Client: The target is a metallo-beta-lactamase domain-containing protein from Actinomycetes.

Target sequence: MHITHYGHACVLVDVPGATGSARVLIDPGTYSRDFEDLRDLDLVLITHAHPDHLDADRLRVLLADNPGARVVHGPGAATALAEHAGRTHLAHPGETLTLAGVEIAVTGGEHARIHPDLPGSDNNGYLLAGSLFHPGDALDPPPAPVDTLLVPAGGPWMKLGEGVDYLRSVAPRVAIPIHQAGLAPAHQRMHHHLLGSLAPAGTDVVVLEHAVPHAP

Starting minibinder: SLLAEVERKVSKIKAEDAGRMSEYVKAVADVLLRSGLPEDEAMKIAEKAFGKAISEAFPDDADLRQDVFYESMVGVLERFDEEEERRKRRLQ

Modelled complex:
């Protein structure tokens, strides 16, 4: 398995299979860069419809250039993805799907709350191949133990300490910080440092270089 | 040791210094930049030194300790960025 970070919540995951690798892109959003030139995508997974996880304009171009790609999303993204009907697959928390030879276990259901006085929204977490978990904008436990956790490093819906406690509770072998684009550069590095410094024993916190494939 | 040198730079932090950490931050950053360590290793040293000194200087105010610690650590990173920008300008 190779993981490439395109900024914020956007990752490409190359999942090995019996007939070759499946190419799975997750959350191509407005704070993410350099995903528009990707080709041979098998799947695009959308955790939720916020613009920083779903750039509708760049997704349209991306899907035109990746005609074999299917889009997996939760109920809250259905309207934003309606123009792609025929290529979409609605998935709910608790479901397990196999698409393009990749097992996808779906969990979560709710976006982390910024404040009780603001409307709630939905969010799907995705466990790929029983190995890599992308929580979206939530700190929900994966549906099973995981090798690799994409751990949110910041945002208006979390304190960093909640991210640390989440990382400790999951205790993956590898943790990759995501969702840092709203932080100034020095604060991004400070959040990354503290995730590493406070990580549980046996967890390696790895900050990915932009657009460079990494094998965890 | 490098940790001991960095600890000496922050050994005199007192409660009244909470709004005046820039001199300590500069001193720590200068030592770490001269050391040539990768940033992640340098920050582990800064964390240990500031963590100890700030815990000792602010024993009764957990929120202030957290704020002073966080801003001091970010301050070191900002000075690393300033030095990187100076290096880039010299190479142009």

Consultant: All structures here are modelled, so every effect on binding is a prediction rather than a measurement.

Client: Is E47I likely to strengthen binding?

Consultant: No, it probably weakens it greatly. Glu47, on the binder's third helix, hydrogen bonds to the target's His193 and Ser197. Isoleucine cannot make those bonds, which may explain why the mutant has no reliable modelled placement.

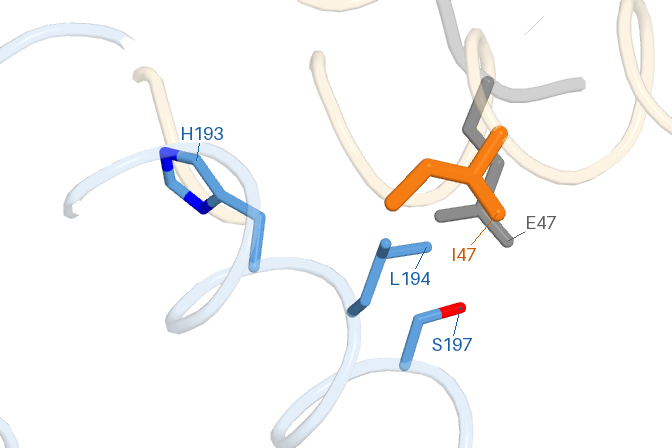
E47I beside the target's His193, Leu194 and Ser197, with the old side chain gray, the new one orange and target residues blue. Dashes in these pictures mark polar contacts in a single prediction; the text goes by what most predictions agree on, which may be fewer bonds.

Client: Is it correct to say that V74W outperforms the current lead, still the starting design?

Consultant: Incorrect; it is predicted to do far worse. Val74, on the binder's fourth helix, rests against the target's His187 and Met190. Tryptophan leaves the binding arrangement uncertain, perhaps because its large ring does not fit there.

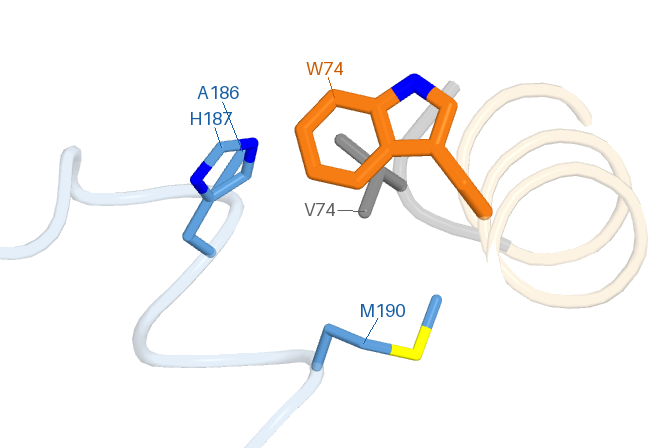
V74W with the target's Ala186, His187 and Met190.

Client: Is binding enhanced by D81Q?

Consultant: No, predicted binding is diminished. Asp81, further along the fourth helix, forms a salt bridge with the target's Arg189. Neutral glutamine cannot supply that charge pairing, and no convincing complex emerges.

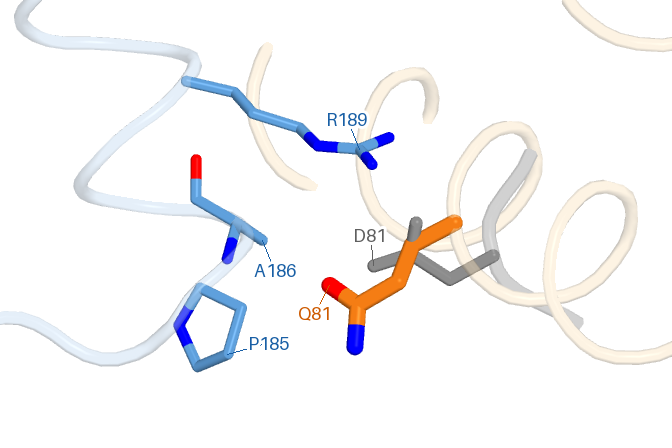
D81Q with the target's Pro185, Ala186 and Arg189.

Client: Is E47Q likely to strengthen binding?

Consultant: No, it probably weakens it. Glutamine has glutamate's length and could in principle still hydrogen bond to the target's His193 and Ser197, yet the mutant has no dependable placement. That suggests the negative charge matters.

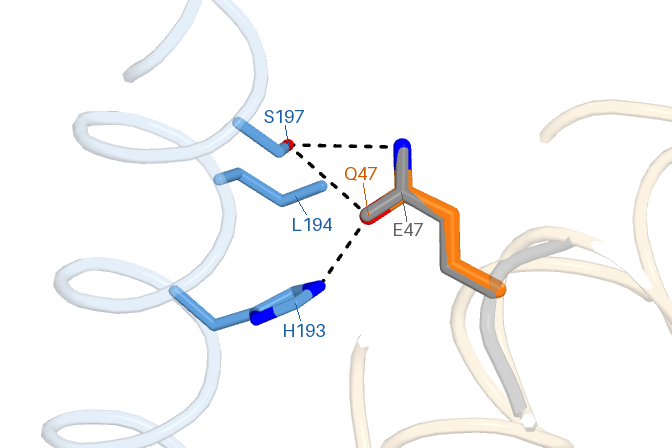
E47Q with the target's His193, Leu194 and Ser197.

Client: Would it be correct to say that G51K outperforms the current lead?

Consultant: Correct; it is predicted to do far better. Neither glycine nor lysine at this third-helix position touches the target consistently, so its contacts do not explain the gain. Lysine suits a helix better than flexible glycine and may steady the turn next to the binder's Glu47. This mutant becomes the current lead.

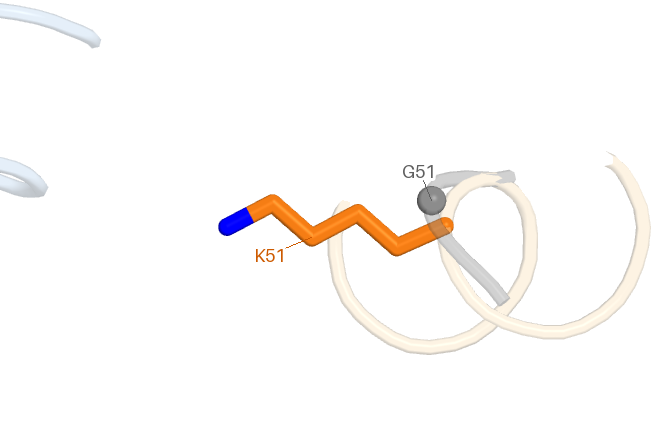
G51K, with no target residue close enough to be drawn.

Client: With Lys51 in place, is binding enhanced by V74A?

Consultant: No, it is expected to be sharply diminished. Alanine offers less surface than valine to the target's His187 and Met190, and the model finds no trustworthy arrangement. Since tryptophan also fares badly, this spot seems to need a closely matched size.

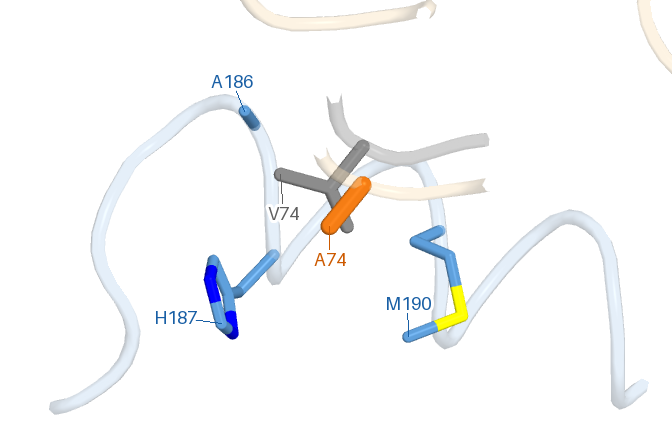
V74A with the target's Ala186, His187 and Met190.

Client: Is D81E likely to strengthen binding?

Consultant: No, it probably weakens it greatly. Glutamate keeps the charge but only grazes the target's Pro185, Ala186 and Arg189, and the binder's Glu84 forms a salt bridge with Arg189 instead. Packing is also lost between the binder's Glu47, Tyr70 and Leu77 and the target's His193, His191 and Ala186, respectively. Aspartate's shorter reach appears to matter.

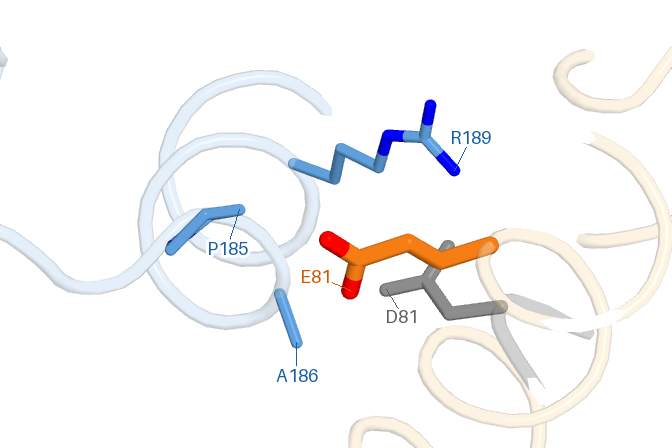
D81E with the target's Pro185, Ala186 and Arg189.

Client: Is it correct that L77Q outperforms the current lead?

Consultant: Incorrect; it is predicted to fall far behind. Leu77, on the fourth helix, nestles against the target's Ala186, Arg189 and Met190, with a backbone hydrogen bond to Arg189. Glutamine gives no credible complex, plausibly because a polar amide suits this hydrophobic contact poorly.

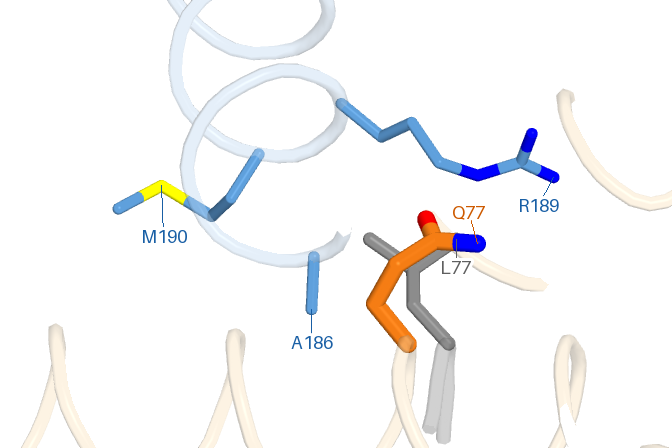
L77Q with the target's Ala186, Arg189 and Met190.

Client: Is binding enhanced by E47D?

Consultant: Yes, predicted binding is enhanced. In the current lead, Glu47 lies against the target's His193 and hydrogen bonds to it and to Ser197. Aspartate gives up Ser197 but keeps both interactions with His193, which the binder's Met73 now touches too. The shorter acid may allow a snugger fit around that histidine. The current lead now carries G51K and E47D.

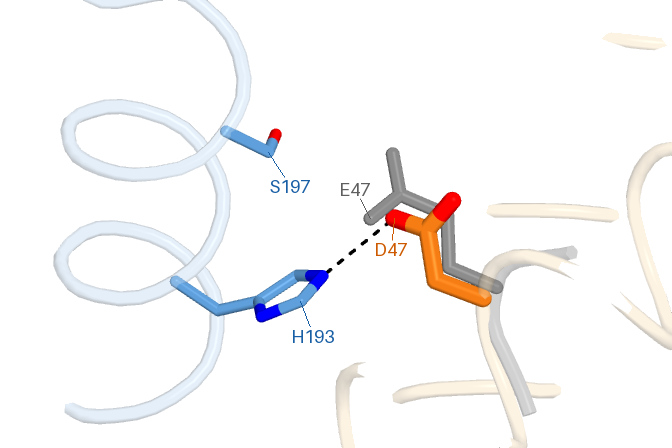
E47D with the target's His193 and Ser197.

Client: Is L77A likely to strengthen binding?

Consultant: No, it probably weakens it severely. Alanine removes most of the side chain that meets the target's Ala186, Arg189 and Met190, and the binder's placement becomes uncertain. Taken with the glutamine result, this suggests the position needs both bulk and hydrophobicity.

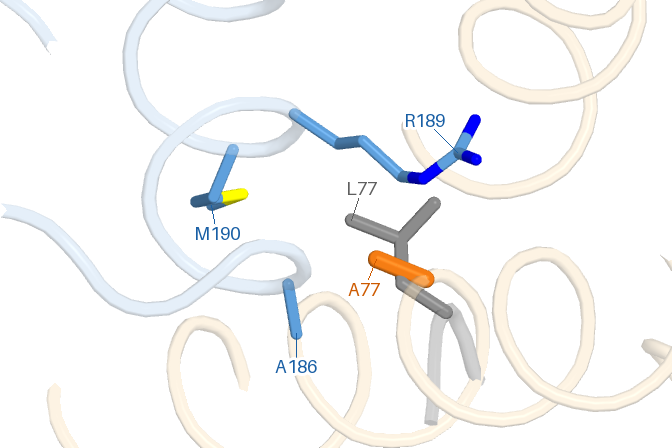
L77A with the target's Ala186, Arg189 and Met190.

Client: Is it correct to say that Y70N outperforms the current lead?

Consultant: Incorrect; it is expected to do far worse. Tyr70, on the fourth helix, hydrogen bonds to the target's His187 and His191 and presses against both, as well as Met190 and Leu194. Asparagine merely brushes Met190 and Leu194, apparently too short to reach the histidines.

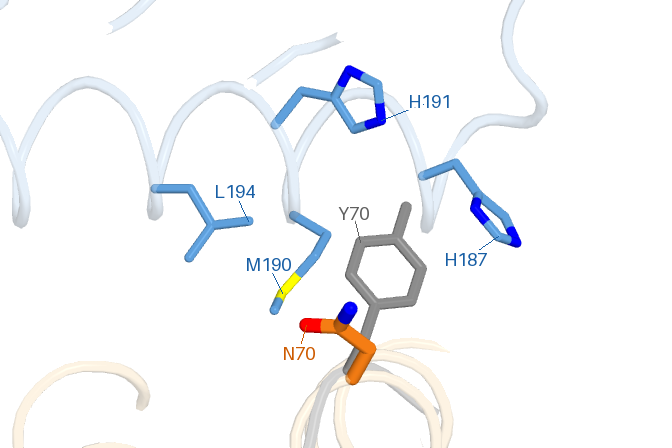
Y70N with the target's His187, Met190, His191 and Leu194.

Client: Is binding enhanced by Y70S?

Consultant: No, it is greatly diminished in the prediction. Serine has a hydroxyl, as tyrosine does, but holds it close to the backbone. The bonds to the target's histidines disappear, leaving only a faint touch on Met190.

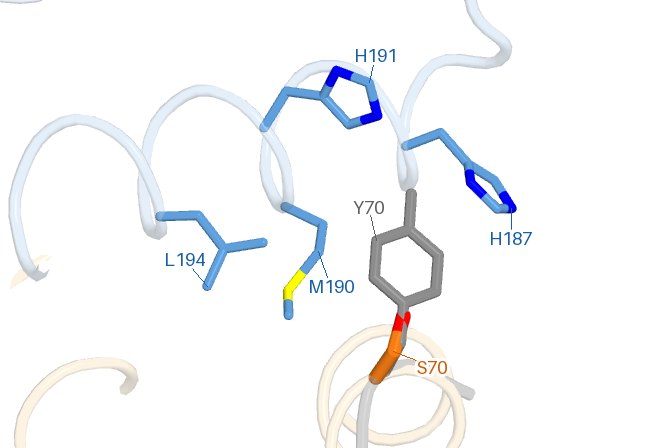
Y70S with the target's His187, Met190, His191 and Leu194.

Client: Is Y70M likely to strengthen binding?

Consultant: No, it probably weakens it greatly. Methionine preserves the packing against the target's Met190 and Leu194 but loses tyrosine's interactions with His187 and His191. Hydrophobic contact alone seems insufficient.

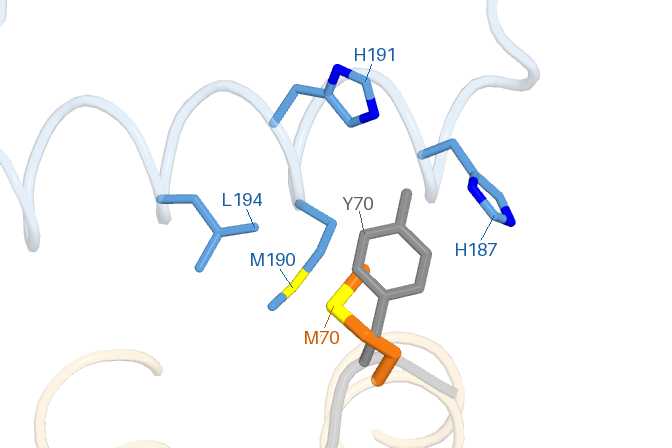
Y70M with the target's His187, Met190, His191 and Leu194.

Client: Would it be correct to say that M43N outperforms the current lead?

Consultant: Incorrect; it is predicted to underperform. Met43, on the third helix, leans on the target's His193. Asparagine still does, but the binder's Met73 loses its contact with that histidine. The longer, nonpolar methionine may support the packing there better.

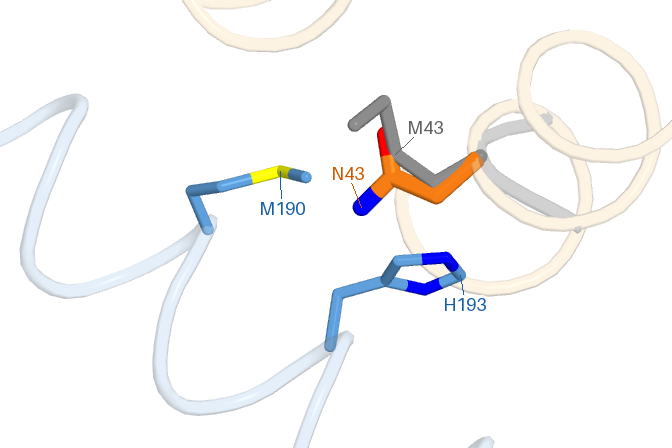
M43N with the target's Met190 and His193.

Client: Is binding enhanced by D47N?

Consultant: No, predicted binding is diminished. Asparagine keeps aspartate's hydrogen bond and packing with the target's His193, though the binder's Phe69 loses contact with the target's Met190. As with glutamine replacing glutamate, the amide trails the acid, which again points to charge. An acid would be especially suitable if His193 is partly protonated.

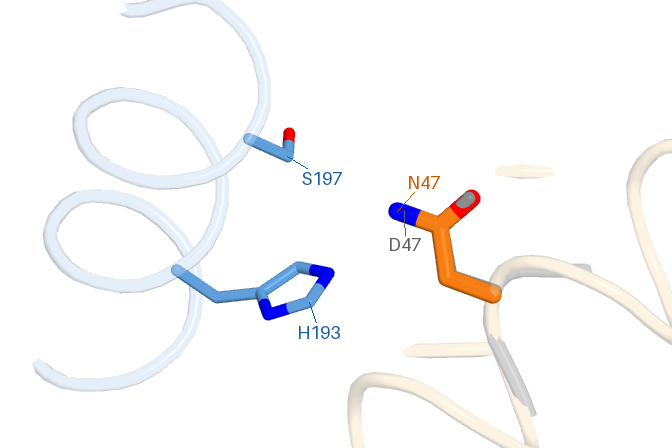
D47N with the target's His193 and Ser197.

Client: Is Y70H likely to strengthen binding?

Consultant: No, it probably weakens it greatly. Histidine offers a polar aromatic ring but contacts only the target's Met190, losing tyrosine's hold on His187, His191 and Leu194. The site seems to require tyrosine's combination of ring, reach and hydroxyl.

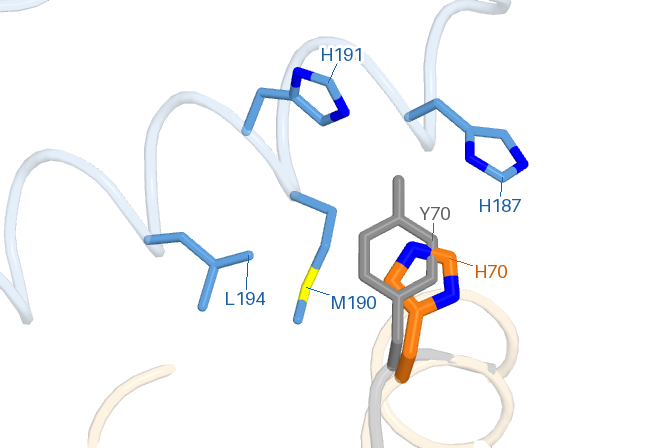
Y70H with the target's His187, Met190, His191 and Leu194.

Client: Which design comes out best overall?

Consultant: The one carrying G51K and E47D. It is predicted to bind far better than the start, and its interface is modelled with confidence.

Final sequence: SLLAEVERKVSKIKAEDAGRMSEYVKAVADVLLRSGLPEDEAMKIADKAFKKAISEAFPDDADLRQDVFYESMVGVLERFDEEEERRKRRLQ

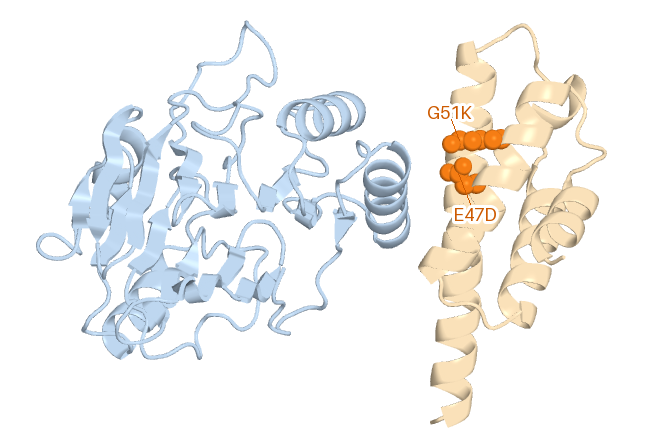
The whole final complex, with the target pale blue, the binder pale orange and the side chains of E47D and G51K as orange spheres.

Client: What does this target want from a binder?

Consultant: The predictions favor covering its helical patch from Ala186 to Leu194 with hydrophobic side chains flanked by acids. On the binder's fourth helix, that means tyrosine at 70 to bond with the target's His187 and His191, compact valine at 74, and leucine at 77. These surround the target's Met190, together with the binder's Phe69 and Met73, whose replacement is untested.

At one edge, the target's Arg189 pairs with the binder's Asp81 and its untested Glu39. At the other, the target's His193 is best served by a short acid at 47 and methionine at 43. Away from direct contact, lysine is favored over glycine at 51.

The predictions argue against replacing Tyr70, making position 74 much larger or smaller, shrinking Leu77, putting polar amides at 43 or 77, neutralizing the acids at 47 or 81, or lengthening Asp81 even with its charge intact.